# Shaping a minibinder for YlxR

The binder covers a strongly basic surface of YlxR, an uncharacterized protein from Bacillus subtilis. Strands bearing arginines and a tyrosine lie alongside lysine-rich loops, whose exposed backbone offers hydrogen-bonding partners.

Target sequence: MNKHKKIPLRKCVVTGEMKPKKELIRVVRSKEGEISVDPTGKKNGRGAYLTLDKECILAAKKKNTLQNQFQSQIDDQIFDELLELAEKVKK

Starting binder, 63 residues: DLREEFMYFFGLSEEEGETYFRIIYRRIQKDNEDIDPTEDDIYDYMENYLIENGLYDEDEEED

Folding the sequences together gives this model.
Amino acid sequence: MNKHKKIPLRKCVVTGEMKPKKELIRVVRSKEGEISVDPTGKKNGRGAYLTLDKECILAAKKKNTLQNQFQSQIDDQIFDELLELAEKVKK
Amino acid sequence: DLREEFMYFFGLSEEEGETYFRIIYRRIQKDNEDIDPTEDDIYDYMENYLIENGLYDEDEEED
């Protein structure tokens, strides 16, 4: 398998924009219904990608984007964790 | 078609595409009963499957 120039893209659920996966962060809902942040993209379950940016994360929180995506309540701890990750990865 | 997009993206033959797509779709159904997967979910499962089998390089754009 020879991959010369393929860049994995995912859709930010807040903006609807396709972005390189490394610019996004995955949140996953497990089959048991547990919601967690998935920085590696290797957790099994239904995922949603967000731009790893403070404004995007706050918009997702305000608009209940993840709540609608997962049809479940999203603990504020998830958003706090996302914001911390965004701070570590400078834009 | 989505299957053809995947074959192109991952460089799969028609036989590989058919086989691997069936495998990952079954895994998605097991993990997400009664929920249609998003396109991104399918990409994630395929990537992980291929990496698991040594068929795909991690494509985080390394410097």
């Amino acid at each position: 398998m020879n991959k010369h120039k393929k860049i994995p893209l995912r859709k930010c659920v807040v903006t609807g924009e396709m972005k390189p996966k490394k610019e996004l962060i995955r949140v996953v809902r497990s089959k048991e219904g547990e919601i967690s942040v998935d920085p590696t993209g290797k957790k099994n379950g239904r995922g949603a990608y967000l731009t790893l940016d403070k404004e995007c994360i706050l918009a997702a929180k305000k608009k209940n984007t993840l709540q609608n995506q997962f049809q479940s309540q999203i603990d504020d701890q998830i958003f706090d964790e996302l914001l911390e990750l965004a701070e570590k990865v400078k834009k | 078609d989505l299957r053809e997009e995947f074959m192109y993206f991952f460089g799969l033959s028609e036989e590989e595409g058919e086989t691997y797509f069936r495998i990952i779709y079954r895994r998605i159904q097991k993990d997400n009963e009664d929920i249609d997967p998003t396109e991104d979910d399918i990409y994630d499962y395929m990537e992980n499957y291929l990496i698991e089998n040594g068929l795909y390089d991690e494509d985080e754009e390394e410097d």

All structures and binding outcomes here are computed, not measured. Each design mutates the incumbent, the best binder so far, which is initially the starting sequence.

## 1. F10W+G11Q+Y45S+E61L

Binder Y45, in helix 3, rests against target N44 and hydrogen-bonds to the backbone of target G45. Binder F10 and G11 graze target K6, and E61, in the binder's tail, has no steady partner.

The mutant complex is predicted to be about as tight as the incumbent's, so the mutations are dropped. The pose shifts, S45 loses the tyrosine's contacts, and binder E4 gains a salt bridge to target K6. Gains may offset losses.

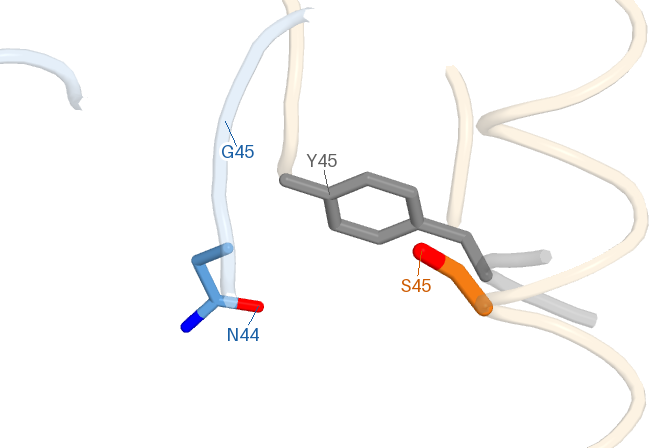
Y45S beside target N44 and G45, with the old side chain gray, the new one orange and target residues blue. These views use one predicted model apiece and draw its polar contacts as dashes; a bond that most other predictions lack is treated as absent in the text.

## 2. D40N+D59E+E61L

Binder D40, in helix 3, lies against target R10 and Y49 and hydrogen-bonds to the backbone of target K11. In the tail, D59 brushes target K6 and P8, while E61 is free.

The expected effect is that binding gets neither stronger nor weaker, and the incumbent stays. In a shifted pose, N40 keeps the aspartate's contacts and E59 pairs with target K5, but binder F9 leaves target I7 and P8, perhaps cancelling the gain.

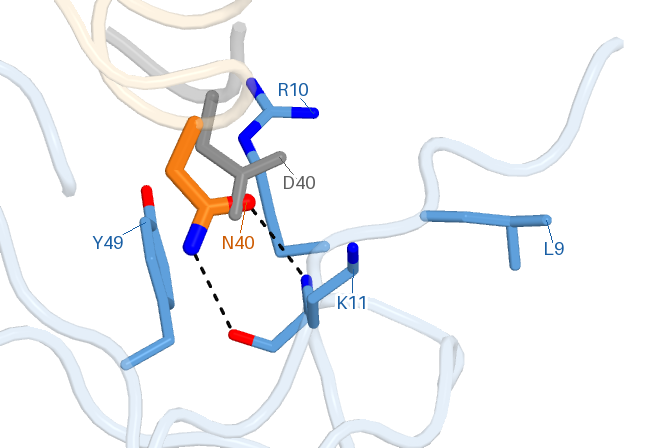
D40N with target L9, R10, K11 and Y49.

## 3. E33G+D40N+D59K

Binder loop residue E33 has no lasting contact, D40 meets target R10, K11 and Y49, and D59 skims target K6 and P8.

When these mutations enter the incumbent, predicted binding holds steady, and none is kept. N40 again stands in for aspartate, while G33 and K59 find no partner, suggesting that little depends on them here.

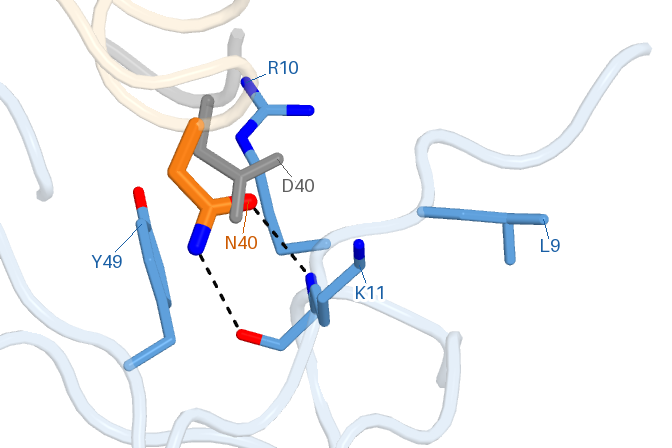
D40N against target residues L9 to K11 and Y49.

## 4. N32D+D41S+D44M

Binder N32, in helix 2, and D41, in helix 3, both touch target R46. Binder D44, also in helix 3, forms salt bridges with target R10 and R26 and hydrogen-bonds to target Y49.

This is likely a far poorer binder than the incumbent, and it is discarded. No reliable pose emerges. Methionine cannot balance the arginines' charge, a plausible cause, although the other mutations may contribute.

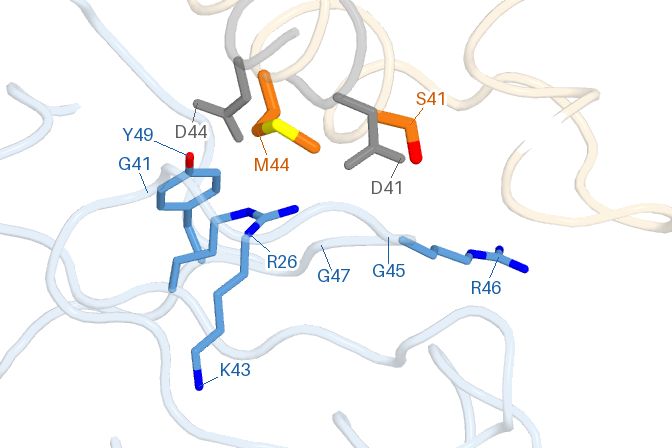
D44M and D41S amid target R26, R46, G47 and Y49.

## 5. D40N

This design changes only binder D40, the neighbor of target R10, K11 and Y49.

In silico, D40N should not alter affinity, so the incumbent stands. Asparagine preserves both the packing and the hydrogen bond to the backbone of target K11. The site apparently accepts a small polar group with or without charge.

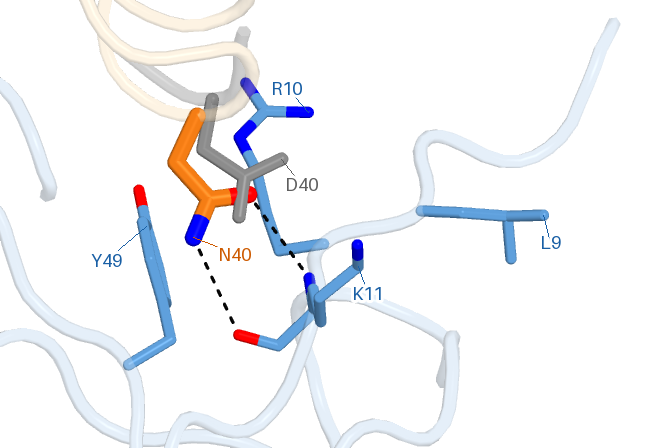
D40N near target R10, K11 and Y49.

## 6. N32Q+D40Q+D44I+D59W

Binder N32 hydrogen-bonds to the backbone of target R46. Binder D40 and D44 share target R10 and Y49, with D44 also reaching target R26, while binder D59 makes only glancing contact.

The prediction amounts to a large setback, and nothing is retained. The binder cannot be placed with confidence. Losing the D44 carboxylate is again a suspect, but the longer glutamines could also misalign hydrogen bonds.

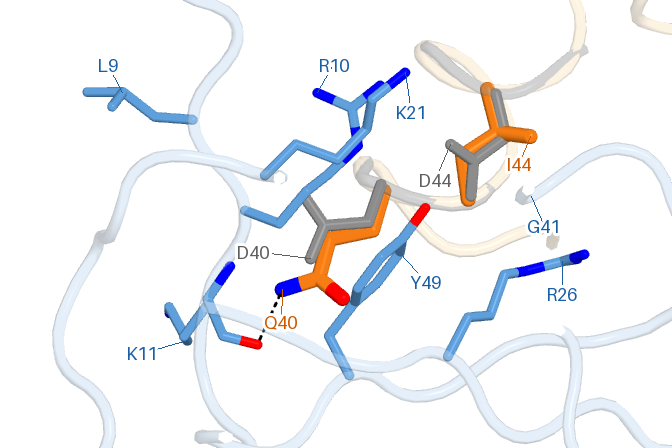
D44I and D40Q with target R10, K11, R26 and Y49.

## 7. D41S+Y45H+E47Q

Along binder helix 3, D41 and Y45 hydrogen-bond to the target backbone at G47 and G45, respectively, and E47 forms salt bridges with target R10 and K21.

The complex bearing these mutations is predicted to be far looser than the incumbent's, so they are rejected. There is no trustworthy pose to inspect. D41S also appears in design 4, which casts suspicion on it without isolating it.

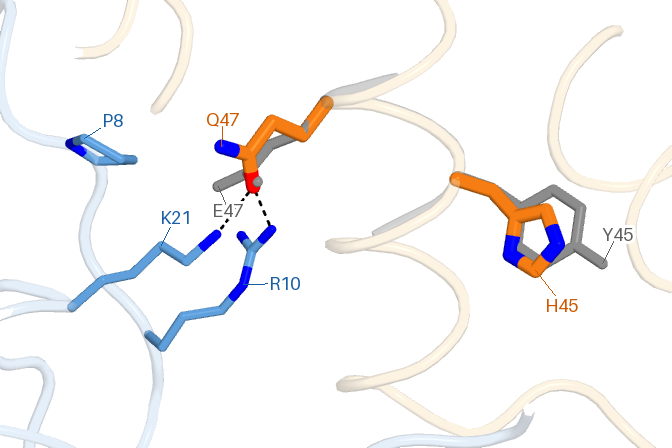
E47Q and Y45H with target P8, R10 and K21, the old binder overlaid on the new pose.

## 8. G17Q+D40N+E47R+E62Q

Binder G17, in helix 2, and E62, in the tail, have no steady partners. D40 sits against target R10 and Y49, and E47 pairs with target R10 and K21.

The predicted effect is stronger binding, and this design becomes the incumbent. Q62 rests on target I7, the backbones of binder E60 and Q62 hydrogen-bond to that of target K6, and binder E61 meets target P8. This docking of the tail may outweigh placing R47 near the like charge of target K21, but no single mutation can take the credit.

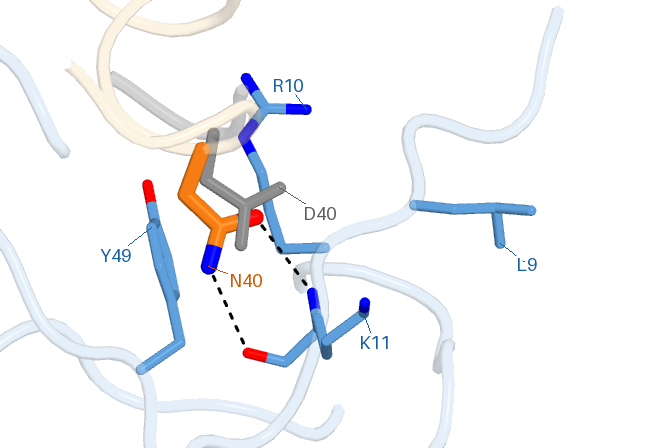
D40N alongside target L9, R10, K11 and Y49.

## 9. I35M+Y43M+D59K

In the new incumbent, loop residue I35 leans on target R46, Y43 of helix 3 leans on target R10, and D59 makes a backbone hydrogen bond with target K5.

With these mutations introduced, modelled binding improves slightly, and all three are carried forward. M35 keeps target R46 and reaches target F70 and Q71, whereas M43 and K59 only graze their partners. Methionine's longer, flexible side chain may supply the small gain.

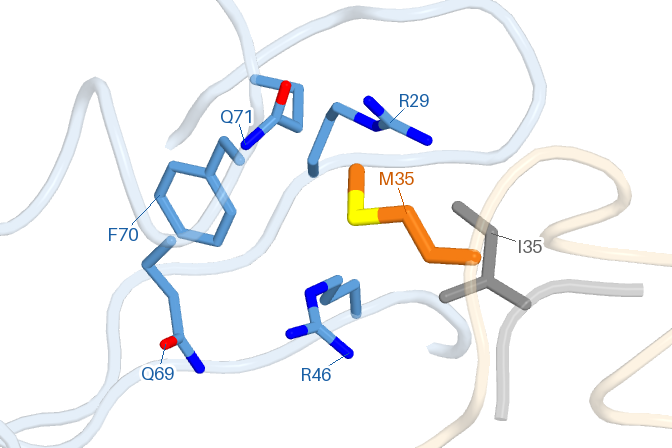
I35M among target R29, R46, Q69, F70 and Q71.

## 10. D44S+R47G+E58Y

Binder D44 bridges target R10 and R26, R47 lies near target K21, and tail residue E58 pairs with target K42.

The result is likely a much poorer binder, and the incumbent remains. No dependable pose is found. The mutations remove salt-bridging acids, and glycine may also destabilize helix 3.

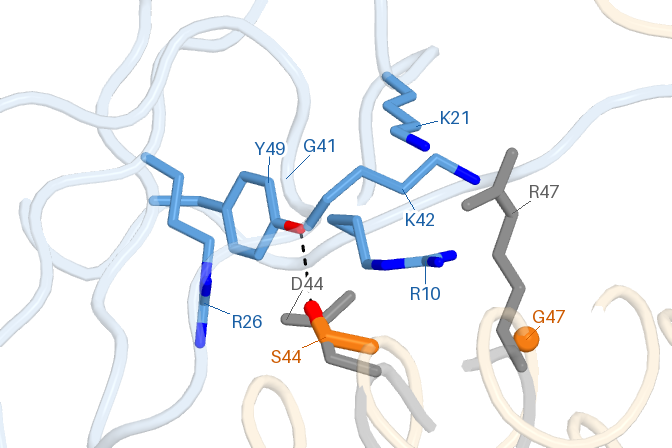
D44S and R47G with target R10, K21, R26 and Y49.

## 11. F9Y+D34E+E61F

Binder F9, in helix 1, contacts target K6 and P8. Loop residue D34 forms a salt bridge with target R29, and E61 touches target P8.

In silico, these mutations should lower affinity, so they are set aside. Y9 keeps the same partners and F61 adds target K21, but E34 scarcely meets target R29. The contacts do not clearly explain the decline.

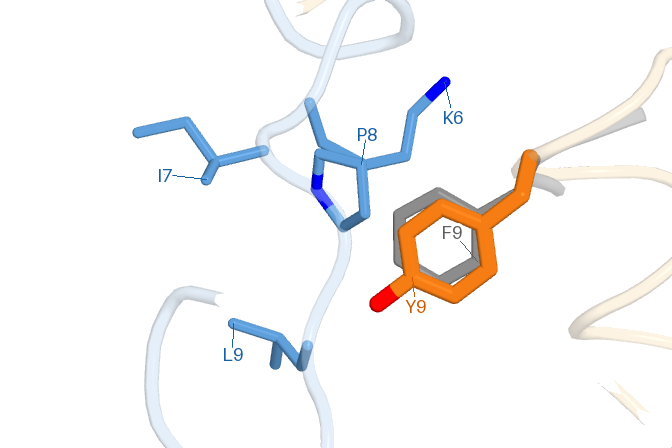
F9Y beside target K6, I7, P8 and L9.

## 12. D34A

Binder D34, the salt-bridge partner of target R29, is trimmed to alanine.

The predicted verdict is an improvement, and D34A joins the incumbent. A34 makes no steady contact, and a salt bridge between binder D41 and target R46 also disappears, so the contacts leave the gain unexplained. Alanine may favor a more suitable loop shape.

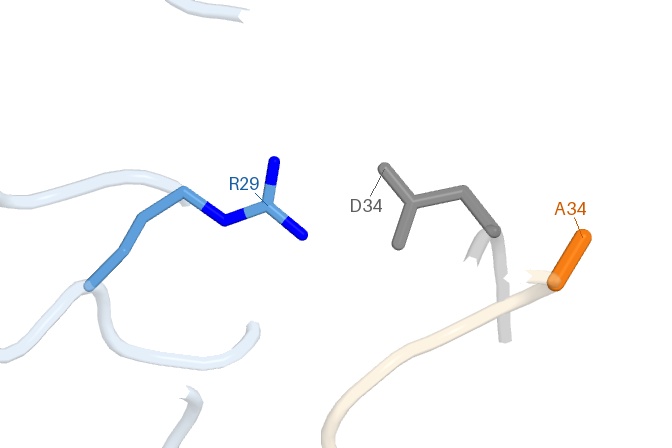
D34A next to target R29.

## 13. E33D+M35L+Q62E

Binder E33 is free, M35 contacts target R46, F70 and Q71, and Q62 lies along target K6 and I7.

This complex is expected to be no tighter or looser than the incumbent's, and the mutations are not adopted. L35 loses the methionine's contacts, while E62 keeps the glutamine's and adds a salt bridge to target K22. These effects may cancel.

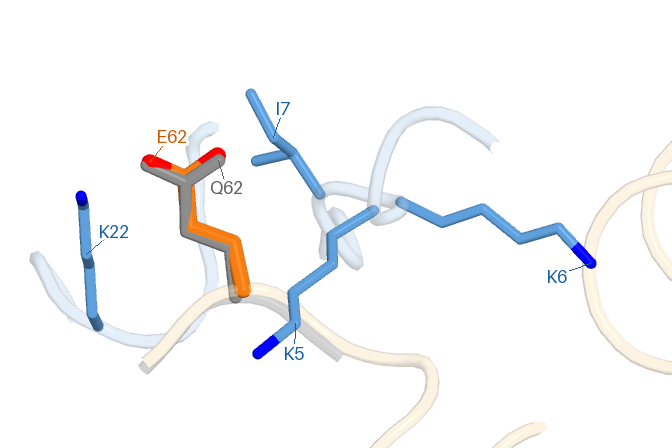
Q62E with target K5, K6, I7 and K22.

## 14. E5M+K30R+D63Q

Binder E5, in helix 1, brushes target M18. K30, in helix 2, grazes target K31, and the terminal D63 skims target K5 and K22.

The computed effect is far weaker binding, so the incumbent is retained. No credible pose results. Such light contacts do not explain so large a loss, though removing acids may reduce attraction to this basic surface.

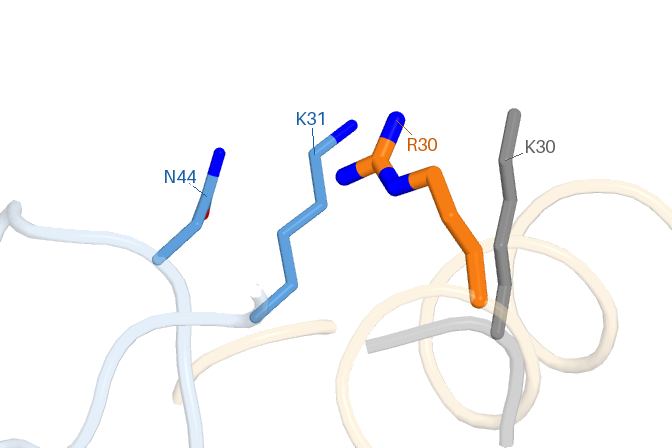
K30R with target K31 and N44.

## What YlxR wants from a binder

The best binder is design 12, carrying G17Q+D34A+I35M+D40N+Y43M+E47R+D59K+E62Q. It is predicted to bind far better than the start, with moderate confidence in its modelled interface.

Final sequence: DLREEFMYFFGLSEEEQETYFRIIYRRIQKDNEAMDPTENDIMDYMRNYLIENGLYDEKEEQD

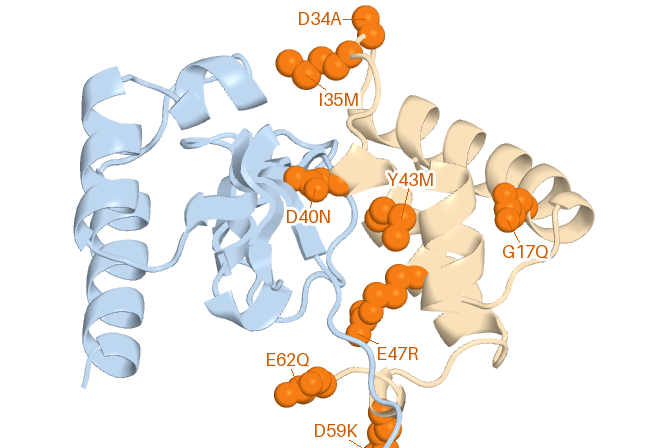
The final complex, with the target pale blue, the binder pale orange and side chains that differ from the start as orange spheres.

The predictions favor an interface centered on binder helix 3. It offers aspartate at 44 to target R10, R26 and Y49, aspartate at 41 to target R46 and G47, and either aspartate or asparagine at 40 to the backbone of target K11. Binder N32 and M35 also engage target R46, while the binder's aromatic Y8 and F9 and tail residues 60 to 62 hold target K6 to P8 through packing and backbone hydrogen bonds.

Not every salt bridge is needed: alanine outperforms aspartate at binder position 34, and the best design does without E47. The predictions do argue against replacing binder D41 or D44, since every design that does so fares far worse, although always with other mutations present. Even peripheral changes deserve care, as E5M+K30R+D63Q shows.